Client: The target is a DUF3168 domain-containing protein: MSDEQGIRAVADALYTMAERVMDAPTTLEIVPTAPAELPAAMVQMLPGDPVRKRYKNGDWVGVQRWALYLRVAVRDTEQRVGAVEVLQEATDRIEDAVPDLPAGCEFRGTAADGTPTMRDAAEDYETWQVTFSTEFKRTRERR

The starting nanobody is: QVQLQESGGGLVQAGGSLRLSCAASGNTDSINSMGWYRQAPGKEREFVAAIFRAGIKFYADSVKGRFTISRDNAKNTVYLQMNSLKPEDTAVYYCASAFRTYWGQGTQVTVSS

A model of the two together, with the target as the first chain:
Amino acid sequence: MSDEQGIRAVADALYTMAERVMDAPTTLEIVPTAPAELPAAMVQMLPGDPVRKRYKNGDWVGVQRWALYLRVAVRDTEQRVGAVEVLQEATDRIEDAVPDLPAGCEFRGTAADGTPTMRDAAEDYETWQVTFSTEFKRTRERR
Amino acid sequence: QVQLQESGGGLVQAGGSLRLSCAASGNTDSINSMGWYRQAPGKEREFVAAIFRAGIKFYADSVKGRFTISRDNAKNTVYLQMNSLKPEDTAVYYCASAFRTYWGQGTQVTVSS
């Protein structure tokens, strides 16, 4: 399995873990805006080179950054505060969760990069986010 | 892997009350949130209310102040207390996880004028 295939397999494991934690389909390409389809959650792998350190034997340590989004219909301050609290609860569960990483990957941990922040807002909804860093070690395939 | 079963629907006069129940079974430890949606004949399904694991609640504007969502974690059951019912509340009410991964079969609520 190439390094690129390994990184893709890590991302797939993170999507699966997030769906389990949220009890939600988190791989949606387009997050809904219609009130009947809210609240809604989405997970996105954030861009960047995940490789942090390479060893002489070809093993390497990686960090996959990713985001959890929560979109809610905004009606008042109570619902806005509720969205933040939902993300804080989800963060605790994510930091305790163990993804089923592919063979050759050792899970090292997931941590939130900070507290929930607003990503965007429109007249009828707000989108809140938390970003995460998942660290893993990959053993290079050998001849 | 999660099954949802609604109960408590029926016929009621305007101004009356009903309480809907939704019992969850199966792999319920993974359920983070539950809620209610409704669909009237010829209309799109709409959000009614949701309750999350920490007790955080969300309501549609059309029901806020009249409906109350609550949860009994020991019974894995969510309730919708519907007060001051109006004919416009007539619909099939569906229990669902708040992110709509799981759905119940629906229960009819009819509010006569």
């Amino acid at each position: 399995m190439s390094d690129e295939q390994g990184i893709r397999a890590v991302a797939d494991a993170l999507y699966t873990m997030a769906e389990r934690v949220m009890d939600a389909p988190t791989t949606l390409e387009i997050v809904p805006t219609a009130p009947a389809e809210l609240p809604a959650a989405m997970v996105q792998m954030l861009p960047g080179d995940p490789v942090r350190k390479r060893y002489k034997n070809g093993d390497w340590v990686g960090v996959q950054r990713w985001a959890l989004y929560l979109r809610v219909a905004v009606r008042d301050t109570e619902q806005r505060v509720g969205a933040v609290e939902v993300l804080q609860e989800a963060t605790d569960r994510i930091e305790d969760a163990v993804p089923d990483l592919p063979a050759g990957c050792e899970f090292r941990g997931t941590a939130a990069d900070g507290t929930p922040t607003m990503r965007d807002a429109a007249e009828d909804y707000e989108t809140w986010q938390v970003t995460f860093s998942t660290e893993f070690k990959r053993t290079r395939e050998r001849r | 892997q999660v099954q949802l079963q609604e109960s408590g629907g029926g016929l009621v006069q305007a101004g009356g009350s009903l309480r809907l129940s939704c019992a969850a079974s199966g792999n319920t430890d993974s359920i983070n949130s539950m809620g209610w949606y409704r669909q009237a004949p010829g209309k799109e399904r709409e959000f009614v209310a949701a309750i999350f694991r920490a007790g955080i609640k969300f309501y549609a504007d059309s029901v806020k102040g009249r409906f109350t969502i609550s949860r009994d974690n020991a019974k894995n059951t969510v309730y919708l207390q519907m007060n001051s019912l109006k004919p416009e509340d007539t619909a099939v009410y569906y229990c669902a996880s708040a992110f709509r991964t799981y759905w119940g079969q629906g229960t009819q609520v009819t509010v006569s004028s």

Consultant: Every structure and every effect on binding discussed here is predicted by computer, not measured.

Client: Numbering each chain sequentially, how does the binder mutant I56Y/F99M fare?

Consultant: I56 in CDR2 rests on target G82, E85 and V86, while F99 in CDR3 nestles among target M22, A24, P39, A40, A41 and L70. The pair is predicted to be strongly deleterious. No reliable binding mode emerges. Tyrosine may crowd the target helix, or methionine may fill the nonpolar pocket poorly, but their effects cannot be separated. The starting sequence remains the working design.

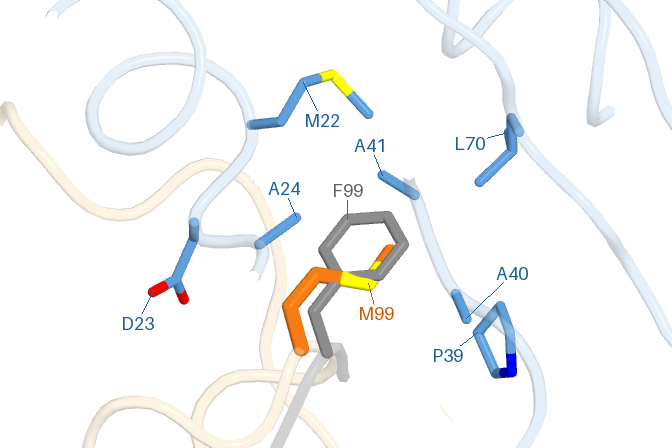
F99M among target M22, A24, P39 and L70, with the old side chain gray, the new one orange and target residues blue. Only one of the repeated predictions is pictured each time, with dashes for its possible hydrogen bonds; some don't hold up in repeat predictions, and the text doesn't count them.

Client: What about R53Y?

Consultant: R53 in CDR2 lies against target E89, close to the like charge of target R93. This substitution is expected to hurt. The binder's placement becomes uncertain, so contacts offer no explanation, though a rigid ring may fit badly here.

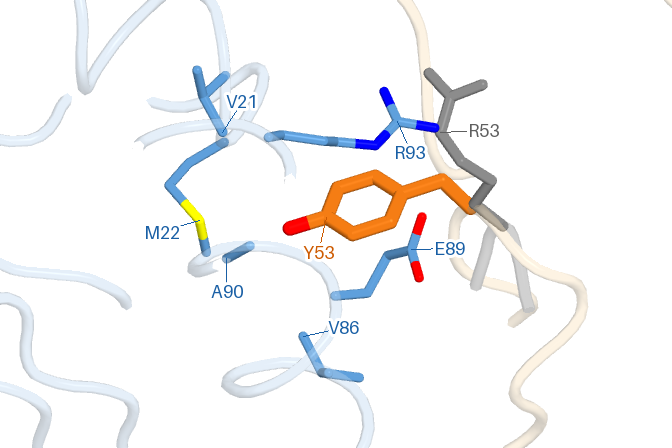
R53Y near target V86, E89 and R93.

Client: And I31L/N32L?

Consultant: Both CDR1 residues only graze the target, I31 at D23 and N32 at V21, M22, D23 and R93. Together the substitutions are predicted to be beneficial, and both enter the working design. L31 still makes little contact, but L32 settles against target M22, E89 and R93, and its backbone hydrogen-bonds to D23. Binder A54 also gains a backbone hydrogen bond to target E89. Leucine plausibly suits the methionine and the aliphatic stems of the charged residues, although neither substitution can be credited alone.

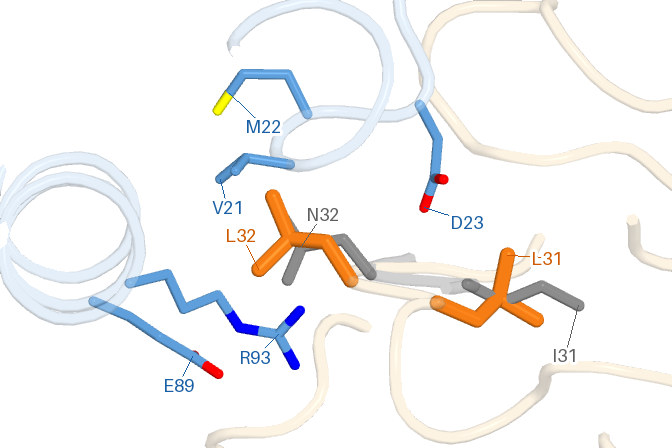
I31L/N32L beside target M22, D23, E89 and R93.

Client: What does T101G do?

Consultant: T101 in CDR3 touches target D23 and hydrogen-bonds to the backbone of D23 and A24. The change is computed to be neutral, so threonine stays. Glycine makes a backbone-to-backbone bond with D23, and binder S97 gains a bond to the same residue, perhaps offsetting the lost side chain.

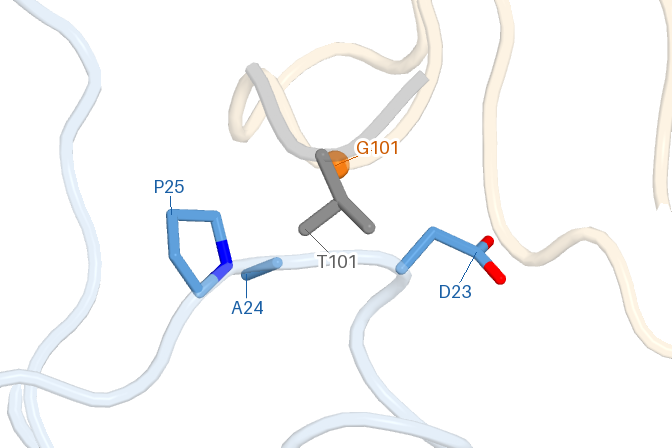
T101G beside target D23, A24 and P25.

Client: How about A54R?

Consultant: A54 in CDR2 has just that backbone bond to target E89. Arginine is expected to help and joins the working design. It keeps the bond, lies along E89 and forms a salt bridge with target D92. Its long, positive side chain probably exploits an acidic patch beyond alanine's reach.

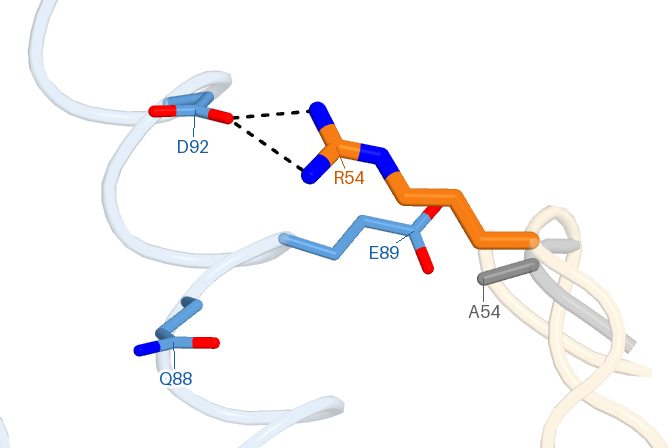
A54R with target Q88, E89 and D92.

Client: What happens with S30T?

Consultant: S30 in CDR1 hydrogen-bonds through its backbone to target R93. The prediction is neutral, and serine is retained. Threonine makes the same bond, which presumably depends little on the side chain.

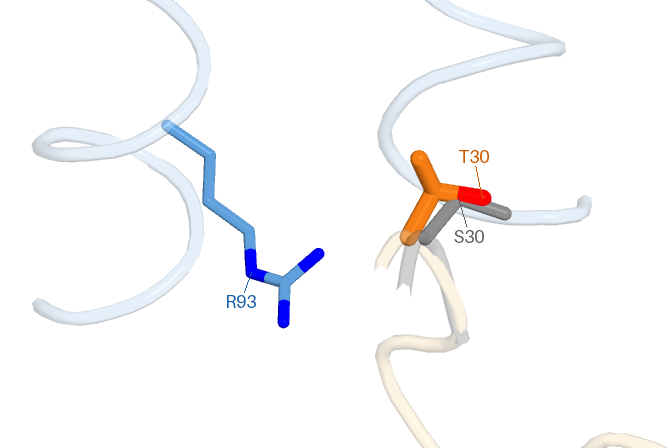
S30T next to target R93.

Client: And I56T?

Consultant: I56 sits on the target helix at G82, E85 and V86. This mutant is computed to be favorable and becomes the working design. Threonine preserves those contacts and adds a hydrogen bond to E85, while binder F47 gains contact with target L38. A small branched side chain with a hydroxyl seems well matched to this partly polar surface.

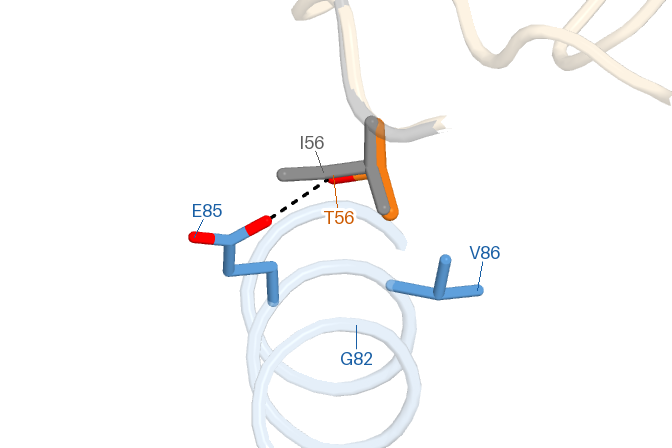
I56T against target G82, E85 and V86.

Client: What is the effect of L31N?

Consultant: In the working design, the backbone of L31 hydrogen-bonds to target R93. Asparagine is expected to hurt badly, so it is dropped. N31 has no stable target contact, binder S30 loses its bond to R93, and binder L32 loses its contact with target M22 and its backbone bond to D23. Leucine may help hold CDR1 in a shape that presents its neighbors to the target.

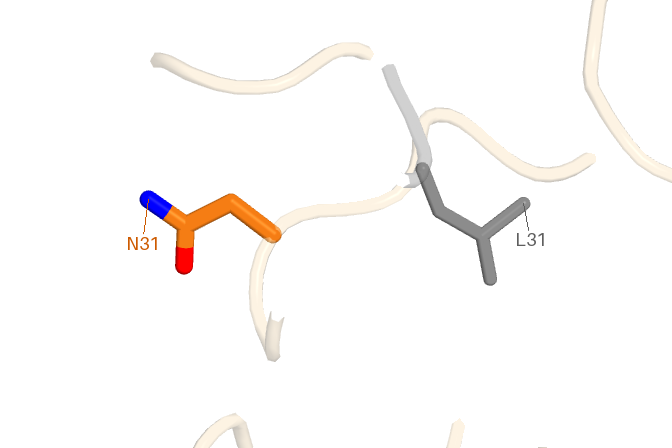
L31N, with the previous binder superimposed on the new pose and no target residue near enough to show.

Client: What about S30G?

Consultant: S30 again offers its backbone bond to target R93. Removing the side chain is predicted to be neutral, leaving the working design unchanged. Glycine keeps the bond, as threonine does, suggesting that the main chain is what counts here.

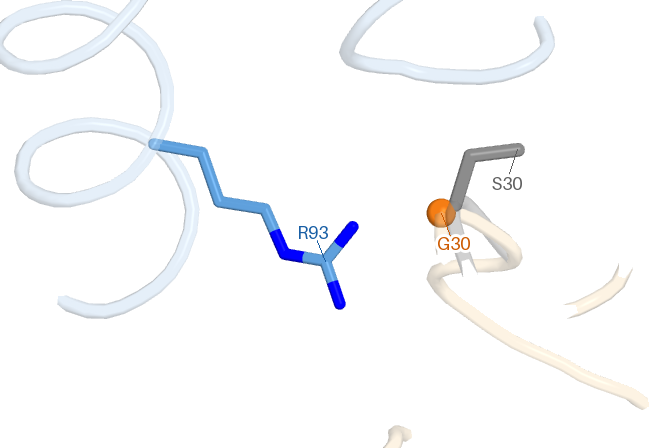
S30G next to target R93.

Client: How does L31D fare?

Consultant: L31 bonds through its backbone to the positively charged target R93. Aspartate is computed to be highly unfavorable, and leucine stays. D31 finds no lasting partner, not even R93, and binder S30 and L32 suffer the same losses as with asparagine. Both results point to a hydrophobic side chain supporting the loop.

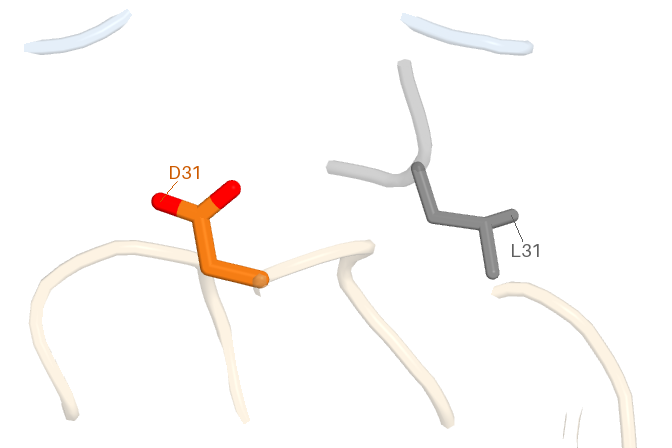
L31D, with the previous binder overlaid on the new pose and no target residue within drawing range.

Client: And A98S?

Consultant: A98 in CDR3 only brushes target P39. Serine is predicted to be severely deleterious and is not kept. The mutant has no dependable pose, leaving the cause unclear. Possibly a hydroxyl disturbs the loop next to binder F99.

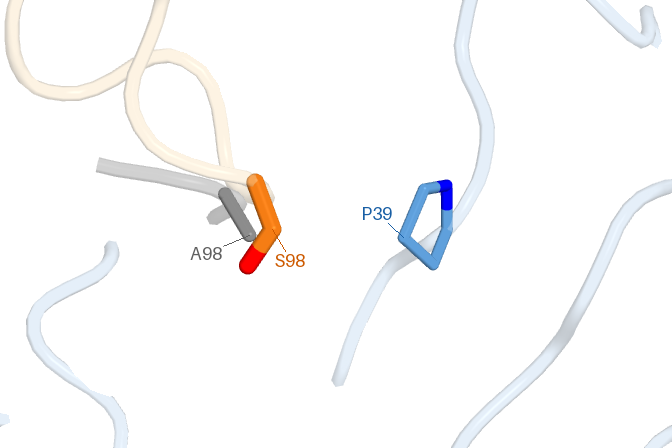
A98S near target P39.

Client: What does R53K do?

Consultant: R53 now simply sits near the like charge of target R93. Lysine is expected to make no real difference, so arginine stays. K53 leaves a positive charge in the same neighborhood, which likely explains the similarity.

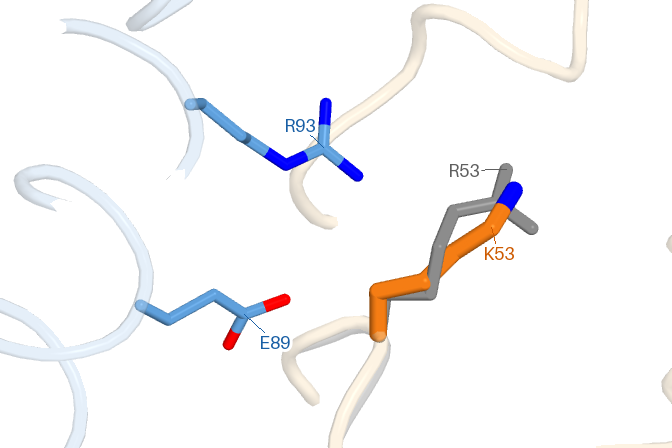
R53K near target E89 and R93.

Client: How about A98W?

Consultant: The alanine has only its glancing contact with target P39. Tryptophan is computed to be very unfavorable and is set aside. It touches target P39, L70, V72, Q79, G82, A83 and V86 and hydrogen-bonds to E78, but the binder shifts. Framework E46 and F47 lose interactions with target A36, and binder L32 loses its bond to target D23. The ring apparently makes room for itself at the expense of the wider interface.

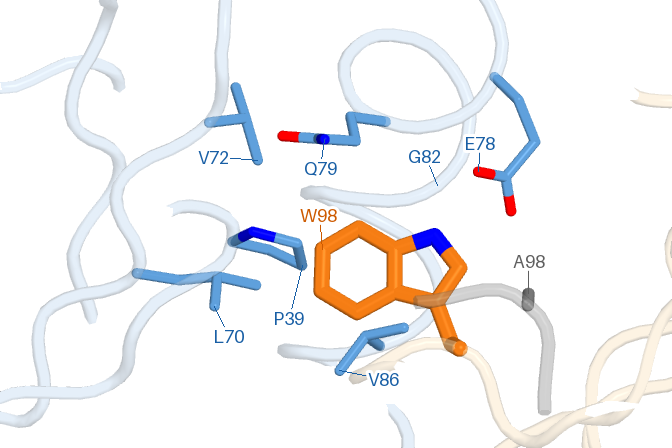
A98W among target P39, L70, V72, E78 and V86, with the previous binder superimposed on the new pose.

Client: What happens with R53S?

Consultant: R53 still neighbors target R93. A neutral effect is predicted, and the substitution is not adopted. Serine hydrogen-bonds to target E89 and R93 and removes the like-charge pairing, but binder T56 loses its packing against target E85. The gains and the loss may cancel.

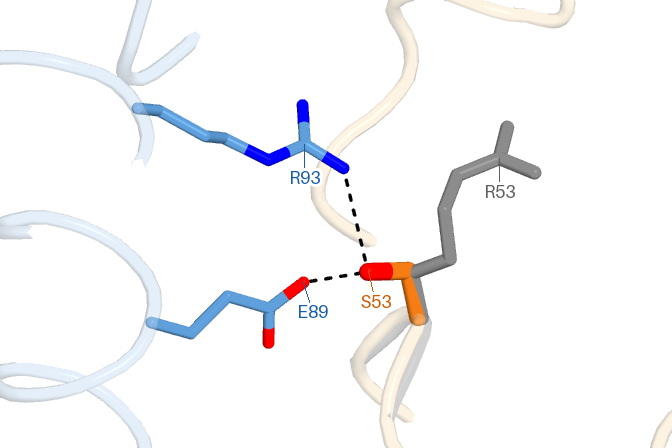
R53S with target E89 and R93.

Client: And F58T/Y102N?

Consultant: F58 in CDR2 covers target V72, G82 and V86, and Y102 in CDR3 leans on target D23. Replacing both is expected to hurt greatly, so both rings stay. No convincing complex is predicted. Small polar residues probably cannot replace the aromatic packing, though either substitution could be responsible.

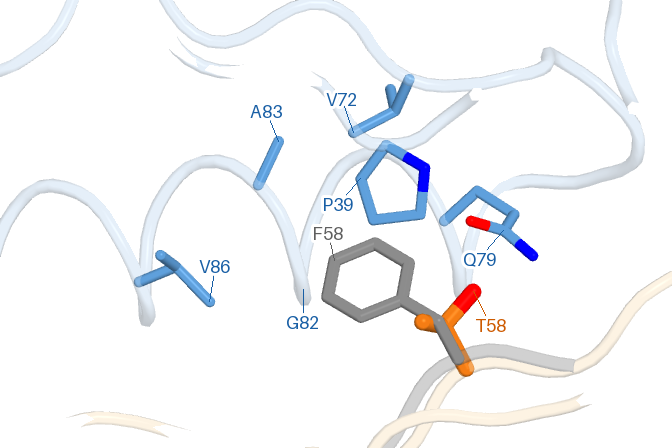
F58T near target V72, G82 and V86, with the mutant overlaid on the earlier design's pose.

Client: What about S97D/F99L?

Consultant: In CDR3, S97 lightly contacts target D23, and F99 occupies the pocket around target M22, P39 and L70. The combination is predicted to be strongly deleterious and is discarded. The binder cannot be placed with confidence. Aspartate might repel D23, or leucine might underfill the pocket, and this mutant cannot distinguish the two.

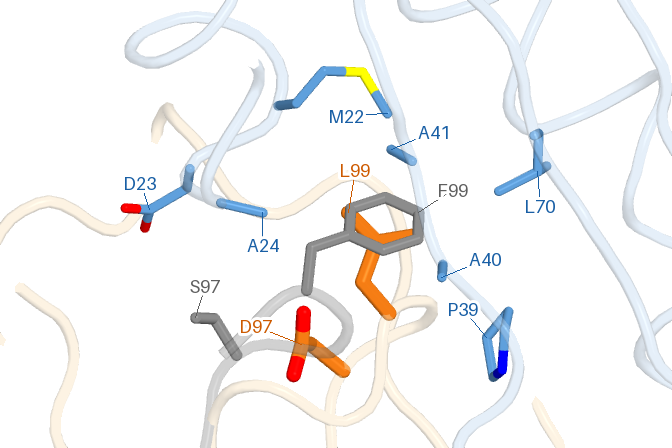
S97D/F99L with target M22, D23, P39 and L70.

Client: Which design comes out best?

Consultant: The one carrying I31L/N32L/A54R/I56T, which has a confidently modelled interface and is predicted to be far more favorable than the start: QVQLQESGGGLVQAGGSLRLSCAASGNTDSLLSMGWYRQAPGKEREFVAAIFRRGTKFYADSVKGRFTISRDNAKNTVYLQMNSLKPEDTAVYYCASAFRTYWGQGTQVTVSS

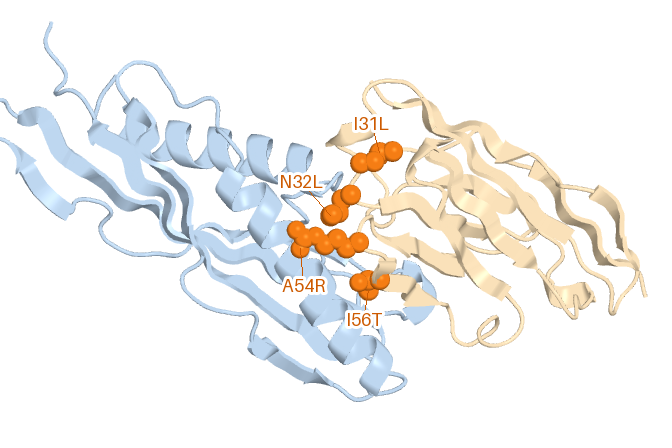
The final complex, with the target pale blue, the binder pale orange and the substituted side chains as orange spheres.

Client: So what does this target want from a binder?

Consultant: The predictions favor a hydrophobic center with polar partners around it. Binder F99 fills the pocket at target M22, P39 and L70, binder F52 and F58 cover target V86, and binder L32 meets target M22. Aromatics at 58 and 99 look worth keeping, though that evidence comes from double mutants.

Around this center, the models favor arginine at 54 for target D92 and threonine at 56 for target E85. Binder R100 and T101 hydrogen-bond to the target's loop backbones. The framework contributes too: F47 lies on target L38 and P39, D61 pairs with target R75, and K64 with target D76 and E78.

Position 30 tolerates small residues, and 53 accepts arginine, lysine or serine, with tyrosine disfavored in the starting background. The predictions argue against polar replacements for L31, and against either a hydroxyl or a bulky ring in place of A98, even though those two side chains hardly meet the target.